# Designing a minibinder for a FlgN family protein from Syntrophothermus

Target: MEILDAFLRVLEEETEVLEDLIAIAREKKQLVVLGKVKELQELLNREARAVTALEKAEAERHQRHEALAQEWGSTALDLRGGQLIEKARELGLEQARELEERIESLNQAVTTLKFLNRENEDLIKQSIAFIQAVERELTGGGATTYTRSGGLVSDQPPTSLVDRKI

Starting binder: DDEDDDDGKRKRASKRFLKLLKGPRDPRKKFLKKLNKAYDKKGKDKDDKDSKSRQIKELLELILELLTPRDFLLEFINYDFLDDDDEDD

Modelled complex:
Amino acid sequence: MEILDAFLRVLEEETEVLEDLIAIAREKKQLVVLGKVKELQELLNREARAVTALEKAEAERHQRHEALAQEWGSTALDLRGGQLIEKARELGLEQARELEERIESLNQAVTTLKFLNRENEDLIKQSIAFIQAVERELTGGGATTYTRSGGLVSDQPPTSLVDRKI
Amino acid sequence: DDEDDDDGKRKRASKRFLKLLKGPRDPRKKFLKKLNKAYDKKGKDKDDKDSKSRQIKELLELILELLTPRDFLLEFINYDFLDDDDEDD
């Protein structure tokens, strides 16, 4: 009971940190569009602190998960996600519903943040490409092919240099 | 880095996560410090529109570099705990 309660708490804490990061990701998109350098720098400092908190929360979640699985006679790898919920139900634990709710909340927060990070990455790559094209025009080099039309503006493959590392 | 019994896959995923943690100590803080210093000095000078555009581009490039490692952290959470067929087969 006390091990499960501790685990439930670390799930909630990790979800709360992810919600902070979600709010940061939404704000980042807005600041990138508006080109607000100082505000974006401040936001990145907030993000760095939130990422550090997430790293700590994940380490705690990982450790508590191992302890819980061992208490239930299994291993963390065998009792992930739905299997952990199912085991709690087999044991007749009254917290099984709360466990399911917190796992679902964590999953939803991770999914949402991954989506927002992807959107921001695409926006940022396009913004960089636009700035580079404008810089080449303003320096009088003029040799670069710059199209003002829509679709052909993205003929640069900004996705191939950075995205492959993900 | 130590528990190499039946946790081989989990340990390998954890090593990638730890590598992200052990990268340059808080590289965002160092890079942002350099950009803030350059921005404050240049932002007050005359005709700094080109300088501001360069500052914005450099900041966006930093952000792009930092987003990639954070996706690994989210993938670790999925792999290590949430991987319960959340995505369709």

All structures and binding effects here are computed, and none has been tested experimentally.

## R10H and I63V

How does the starting binder respond to R10H and I63V?

Prediction: The mutant is far less likely to bind, by the model, and is discarded. Originally, R10 in helix 1 meets target L77, and I63 in helix 3 lies against target L40, L44 and I124. Shorter valine may underfill that hydrophobic patch, but the mutant cannot be placed reliably, so the cause is uncertain.

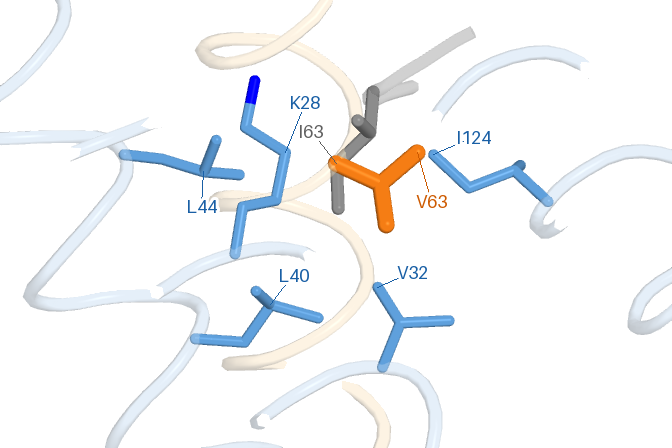
I63V overlaid on the earlier pose near target L40, L44 and I124, with the old side chain gray, the new orange and target residues blue. Only one of the repeated predictions is pictured each time, with dashes for its possible hydrogen bonds; the text counts only contacts that most of the models share.

## K42I and L67E

What follows from K42I in helix 2 and L67E in helix 3?

Prediction: Binding is predicted to improve, making this the best design so far. I42 grazes target Q41, where lysine had no lasting contact. E67 keeps leucine's contact with target E121, despite their like charges, while target N117 now meets binder R70 instead. These contacts do not clearly explain the gain.

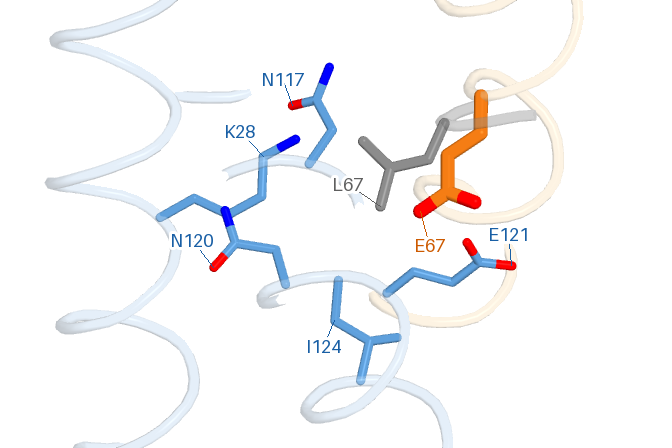
L67E with target K28, N117 and E121.

## L62E and L73I

What do L62E and L73I, both in helix 3, do?

Prediction: The mutant is predicted to bind worse and is dropped. Previously unengaged, position 62 now sets a carboxylate against hydrophobic target L44, possibly a poor match. I73 keeps leucine's contacts with target L54 and E55 and adds E58, while the binder shifts.

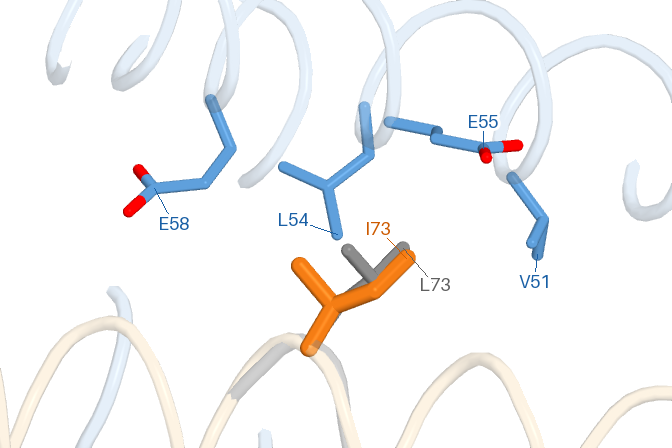
L73I with target L54, E55 and E58.

## R54M and F81M

How does helix 3 take R54M and F81M?

Prediction: Modelled binding is about the same, so neither is kept. M54 brushes target E135, a new contact. M81 retains much of phenylalanine's pocket, including target F7, I103 and L106, but loses L11 and L84. As the binder moves, its backbone hydrogen bond switches from target G81 to N107. Flexible, nonpolar methionine seems an adequate substitute.

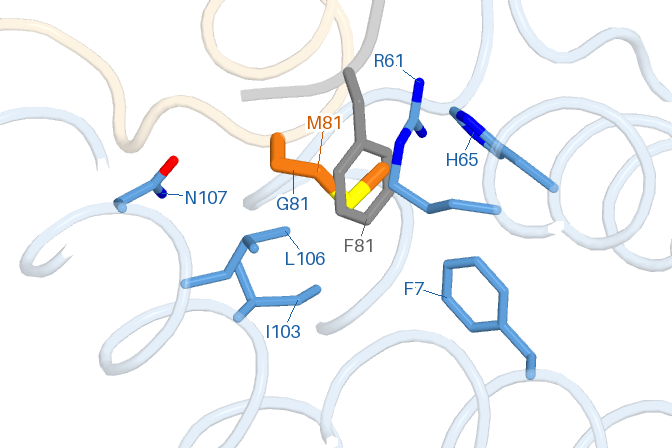
F81M with target F7, I103, L106 and N107.

## D50W and E67K

What happens with D50W and E67K in helix 3?

Prediction: The mutant is about as likely to bind, by the model, and is set aside. Unlike aspartate, W50 reaches target E135, L138 and T139. K67 replaces a like-charge pairing with a salt bridge to target E121. Both look favorable, yet together they bring no gain.

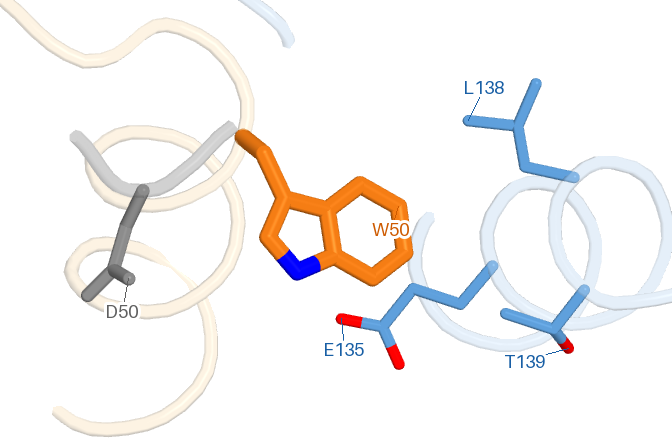
D50W with target E135, L138 and T139, the old binder overlaid on the new pose.

## Y39I and D50E

Do Y39I in helix 2 and D50E in helix 3 matter?

Prediction: Little changes in predicted binding, and neither is retained. I39 preserves tyrosine's contact with target Q41 and adds V37, while the longer E50 just reaches target L138. The ring at 39 appears dispensable in this design.

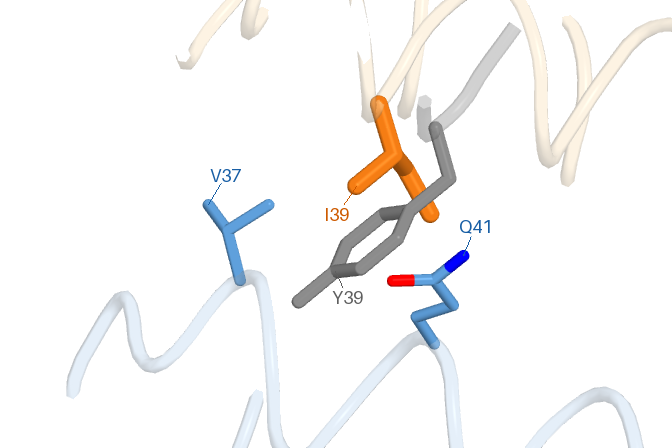
Y39I with target V37 and Q41, the old binder overlaid on the new pose.

## E61D and D83E

What comes of E61D in helix 3 and D83E in the tail?

Prediction: Computed binding stays level, and the best design so far stands. The shorter D61 loosens contact with target I128, and E83 loses a backbone hydrogen bond to target R80. Binder K57 also loses its salt bridge with target E135, suggesting these interactions are not decisive.

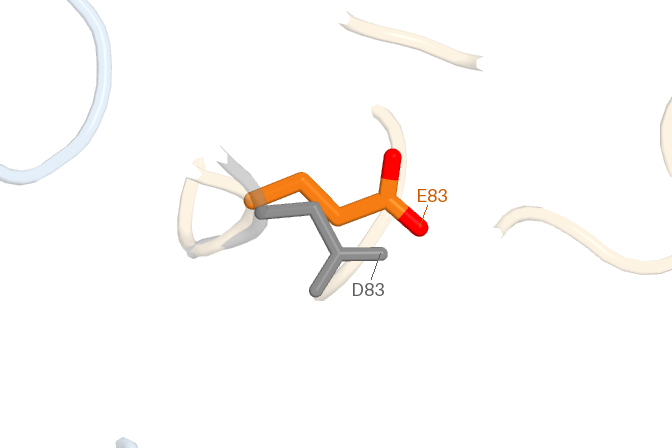
D83E, with no target residue near enough to show.

## S14H and R28L

How do S14H in helix 1 and R28L in helix 2 fare?

Prediction: This mutant is predicted to bind far better and becomes the best design so far. H14 reaches target H62, which serine did not. L28 gives up arginine's salt bridge with target E55 but rests against V51, T52 and E55. Binder Y39 also gains hydrogen bonds to target N45 and the Q41 backbone. Better nonpolar packing may outweigh the lost bridge, though neither mutation is tested alone.

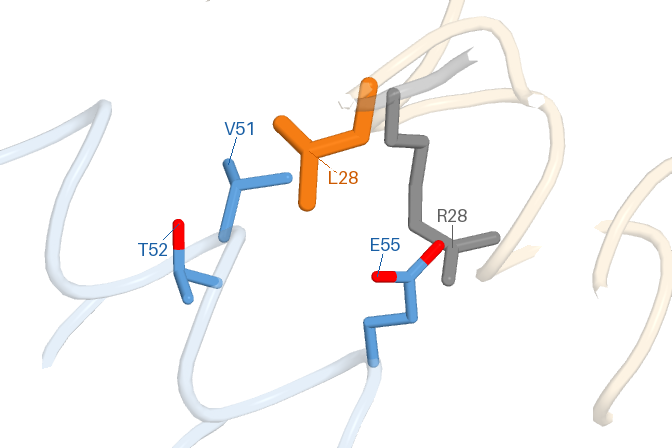
R28L with target V51, T52 and E55.

## R70I and E87K

What is the effect of R70I in helix 3 and E87K in the tail?

Prediction: Much worse binding is predicted, and both are rejected. R70 forms a salt bridge with target E47 and a hydrogen bond with N117. Isoleucine can make neither, and lies against target L113 and K114 in a displaced binder. Position 87 has no lasting contact either way, so losing arginine is the likelier cause.

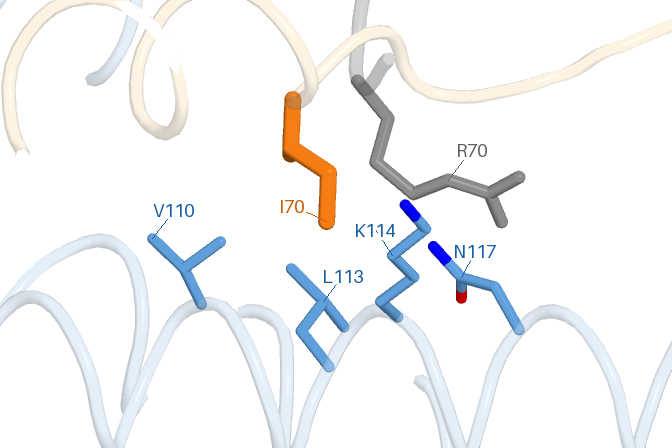
R70I with target L113, K114 and N117, the old binder overlaid on the new pose.

## L21M and L32I

Where do L21M in helix 1 and L32I in helix 2 lead?

Prediction: By the model, binding becomes far less likely, so both are abandoned. M21 presses more closely than leucine on target E55, while I32 still skims target A48 but leaves T52. The binder repositions, separating its Y39 from target N45. Altered side-chain shapes may disturb how its helices sit together.

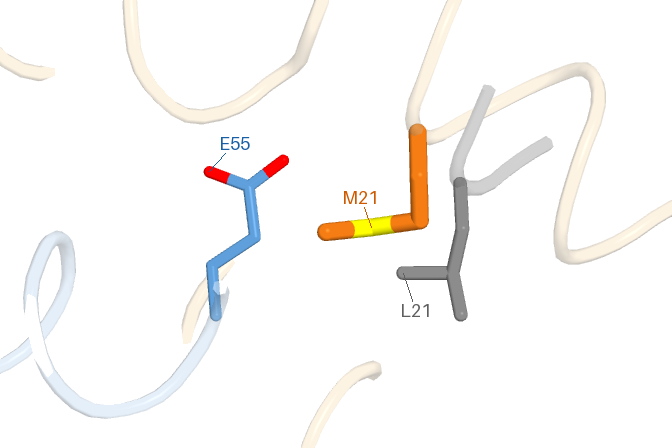
L21M with target E55.

## Y39F and L59K

What about Y39F in helix 2 with L59K in helix 3?

Prediction: The mutant is predicted to bind far worse and is not kept. Without the hydroxyl, F39 loses the hydrogen bonds to target Q41 and N45, which were absent when Y39I was tolerated. K59 keeps leucine's contact with target V37 but loses L40 and Q41, and the binder shifts. Charge probably suits this hydrophobic patch poorly, but either mutation could be responsible.

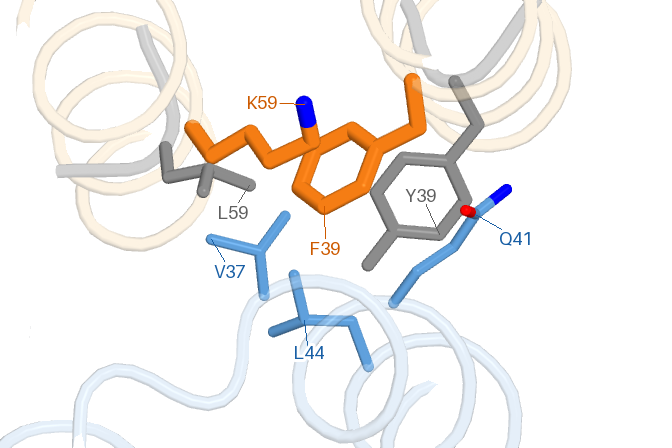
Y39F and L59K with target V37, Q41 and L44, the old binder overlaid on the new pose.

## R10F and G43E

Does binding change with R10F in helix 1 and G43E in helix 2?

Prediction: The model finds no real difference, and neither is adopted. F10 removes a like-charge pairing with target R80 but touches it and L77 only lightly. Position 43 stays unengaged. Arginine seems unnecessary at 10, hinting that I63V drove the first mutant's decline.

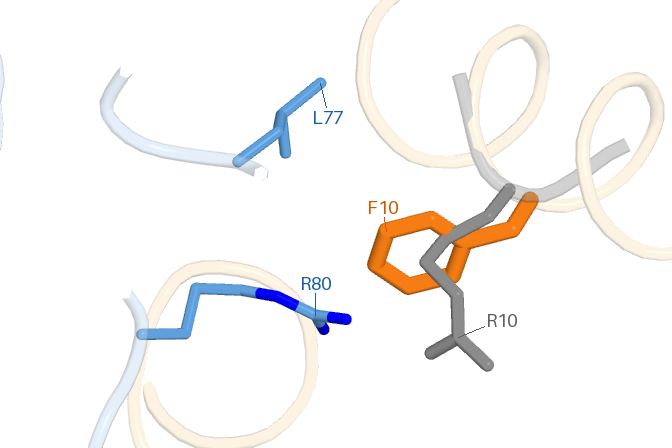
R10F with target L77 and R80.

## L18N and Q55E

What results from L18N in helix 1 and Q55E in helix 3?

Prediction: This mutant is less likely to bind, by the model, and is dropped. Polar N18 loses leucine's contact with target H62, while E55 brings a charge against nonpolar target V37, which glutamine only brushed. Either change could be costly.

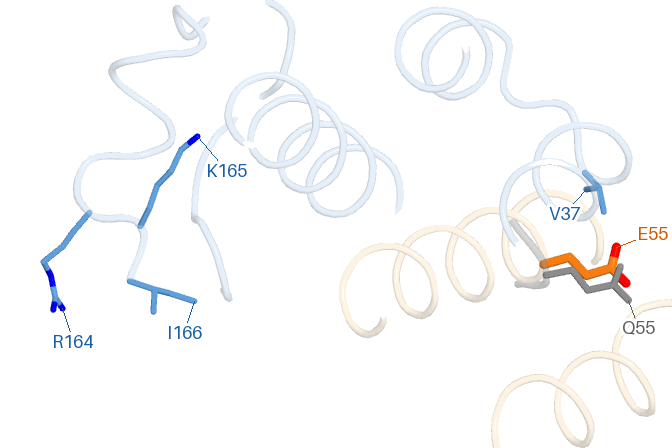
Q55E with target V37, R164, K165 and I166.

## S53R and Q55L

How does the design fare with S53R and Q55L in helix 3?

Prediction: Predicted binding worsens, so neither goes forward. Serine grazed target I131 and E135, whereas the bulkier R53 lies against hydrophobic I131 and V134, perhaps an awkward place for a charge. L55 loses glutamine's light contact with target V37.

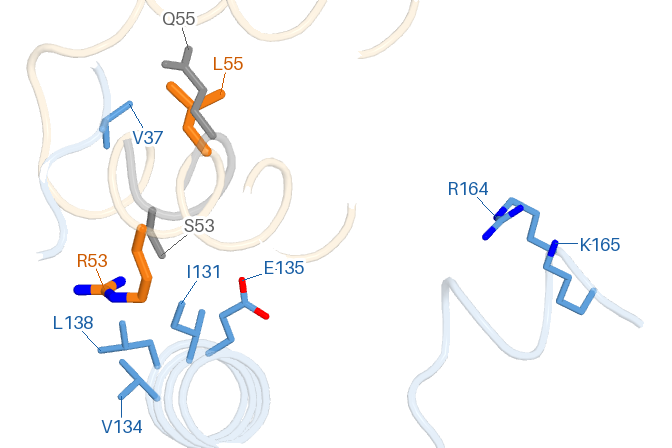
S53R and Q55L with target V37, I131, V134 and E135.

## L18M and Q55L

What if Q55L is instead paired with L18M in helix 1?

Prediction: Binding is predicted to be essentially unchanged, and the best design so far remains. M18 preserves the nonpolar contact with target H62, and L55 skims target V37 as glutamine did. Tolerance of Q55L here points to S53R as the previous mutant's liability.

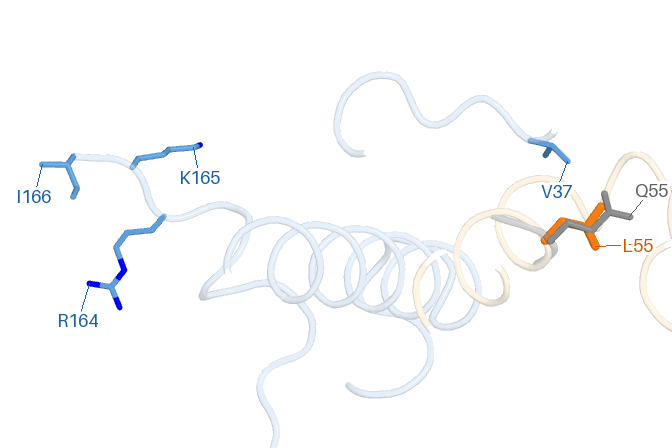
Q55L with target V37, R164, K165 and I166.

## I42F and Q55Y

What do I42F in helix 2 and Q55Y in helix 3 bring?

Prediction: The mutant is far less likely to bind, by the model, and is discarded. Neither residue at 42 holds a target contact. Y55 leans further onto target V37 and hydrogen-bonds to Q41, while binder Y39 loses its bond to that residue's backbone. The added bulk may disrupt a better arrangement.

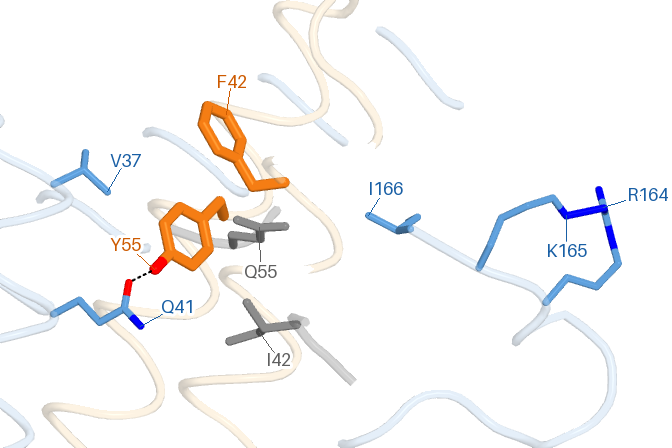
Q55Y and I42F with target V37 and Q41.

## What the target wants from a binder

The best design overall carries S14H, R28L, K42I and L67E, and is predicted to bind far better than the start, with a confidently modelled interface.

Final binder: DDEDDDDGKRKRAHKRFLKLLKGPRDPLKKFLKKLNKAYDKIGKDKDDKDSKSRQIKELLELILELETPRDFLLEFINYDFLDDDDEDD

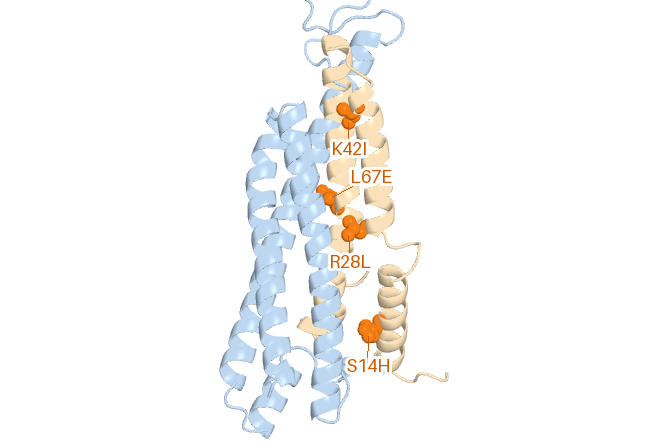
The final complex, with the target pale blue, the binder pale orange and mutated side chains as orange spheres.

The predictions favor a hydrophobic face on binder helix 3. I56, L59, L60, I63 and L64 cover the target surface around V37, L40, L44, I124 and I128, while F81, or methionine there, occupies the pocket by target F7, I103 and L106. From the other helices, they favor L28 against target V51 and T52, with H14 and a nonpolar residue at 18 against target H62.

The polar contacts that appear worth preserving are binder R70 with target E47 and N117, and binder Y39 with target Q41 and N45. Binder positions 10, 50 and 67 look more permissive.

Because mutations come in pairs, the cautions are inferences. In the binder, avoid charges at 53, 59 and 62 beside hydrophobic target residues, a smaller side chain at 63, reshaping L21 and L32 together, and paired aromatics at 42 and 55. Extra contacts or salt bridges do not reliably improve predicted binding.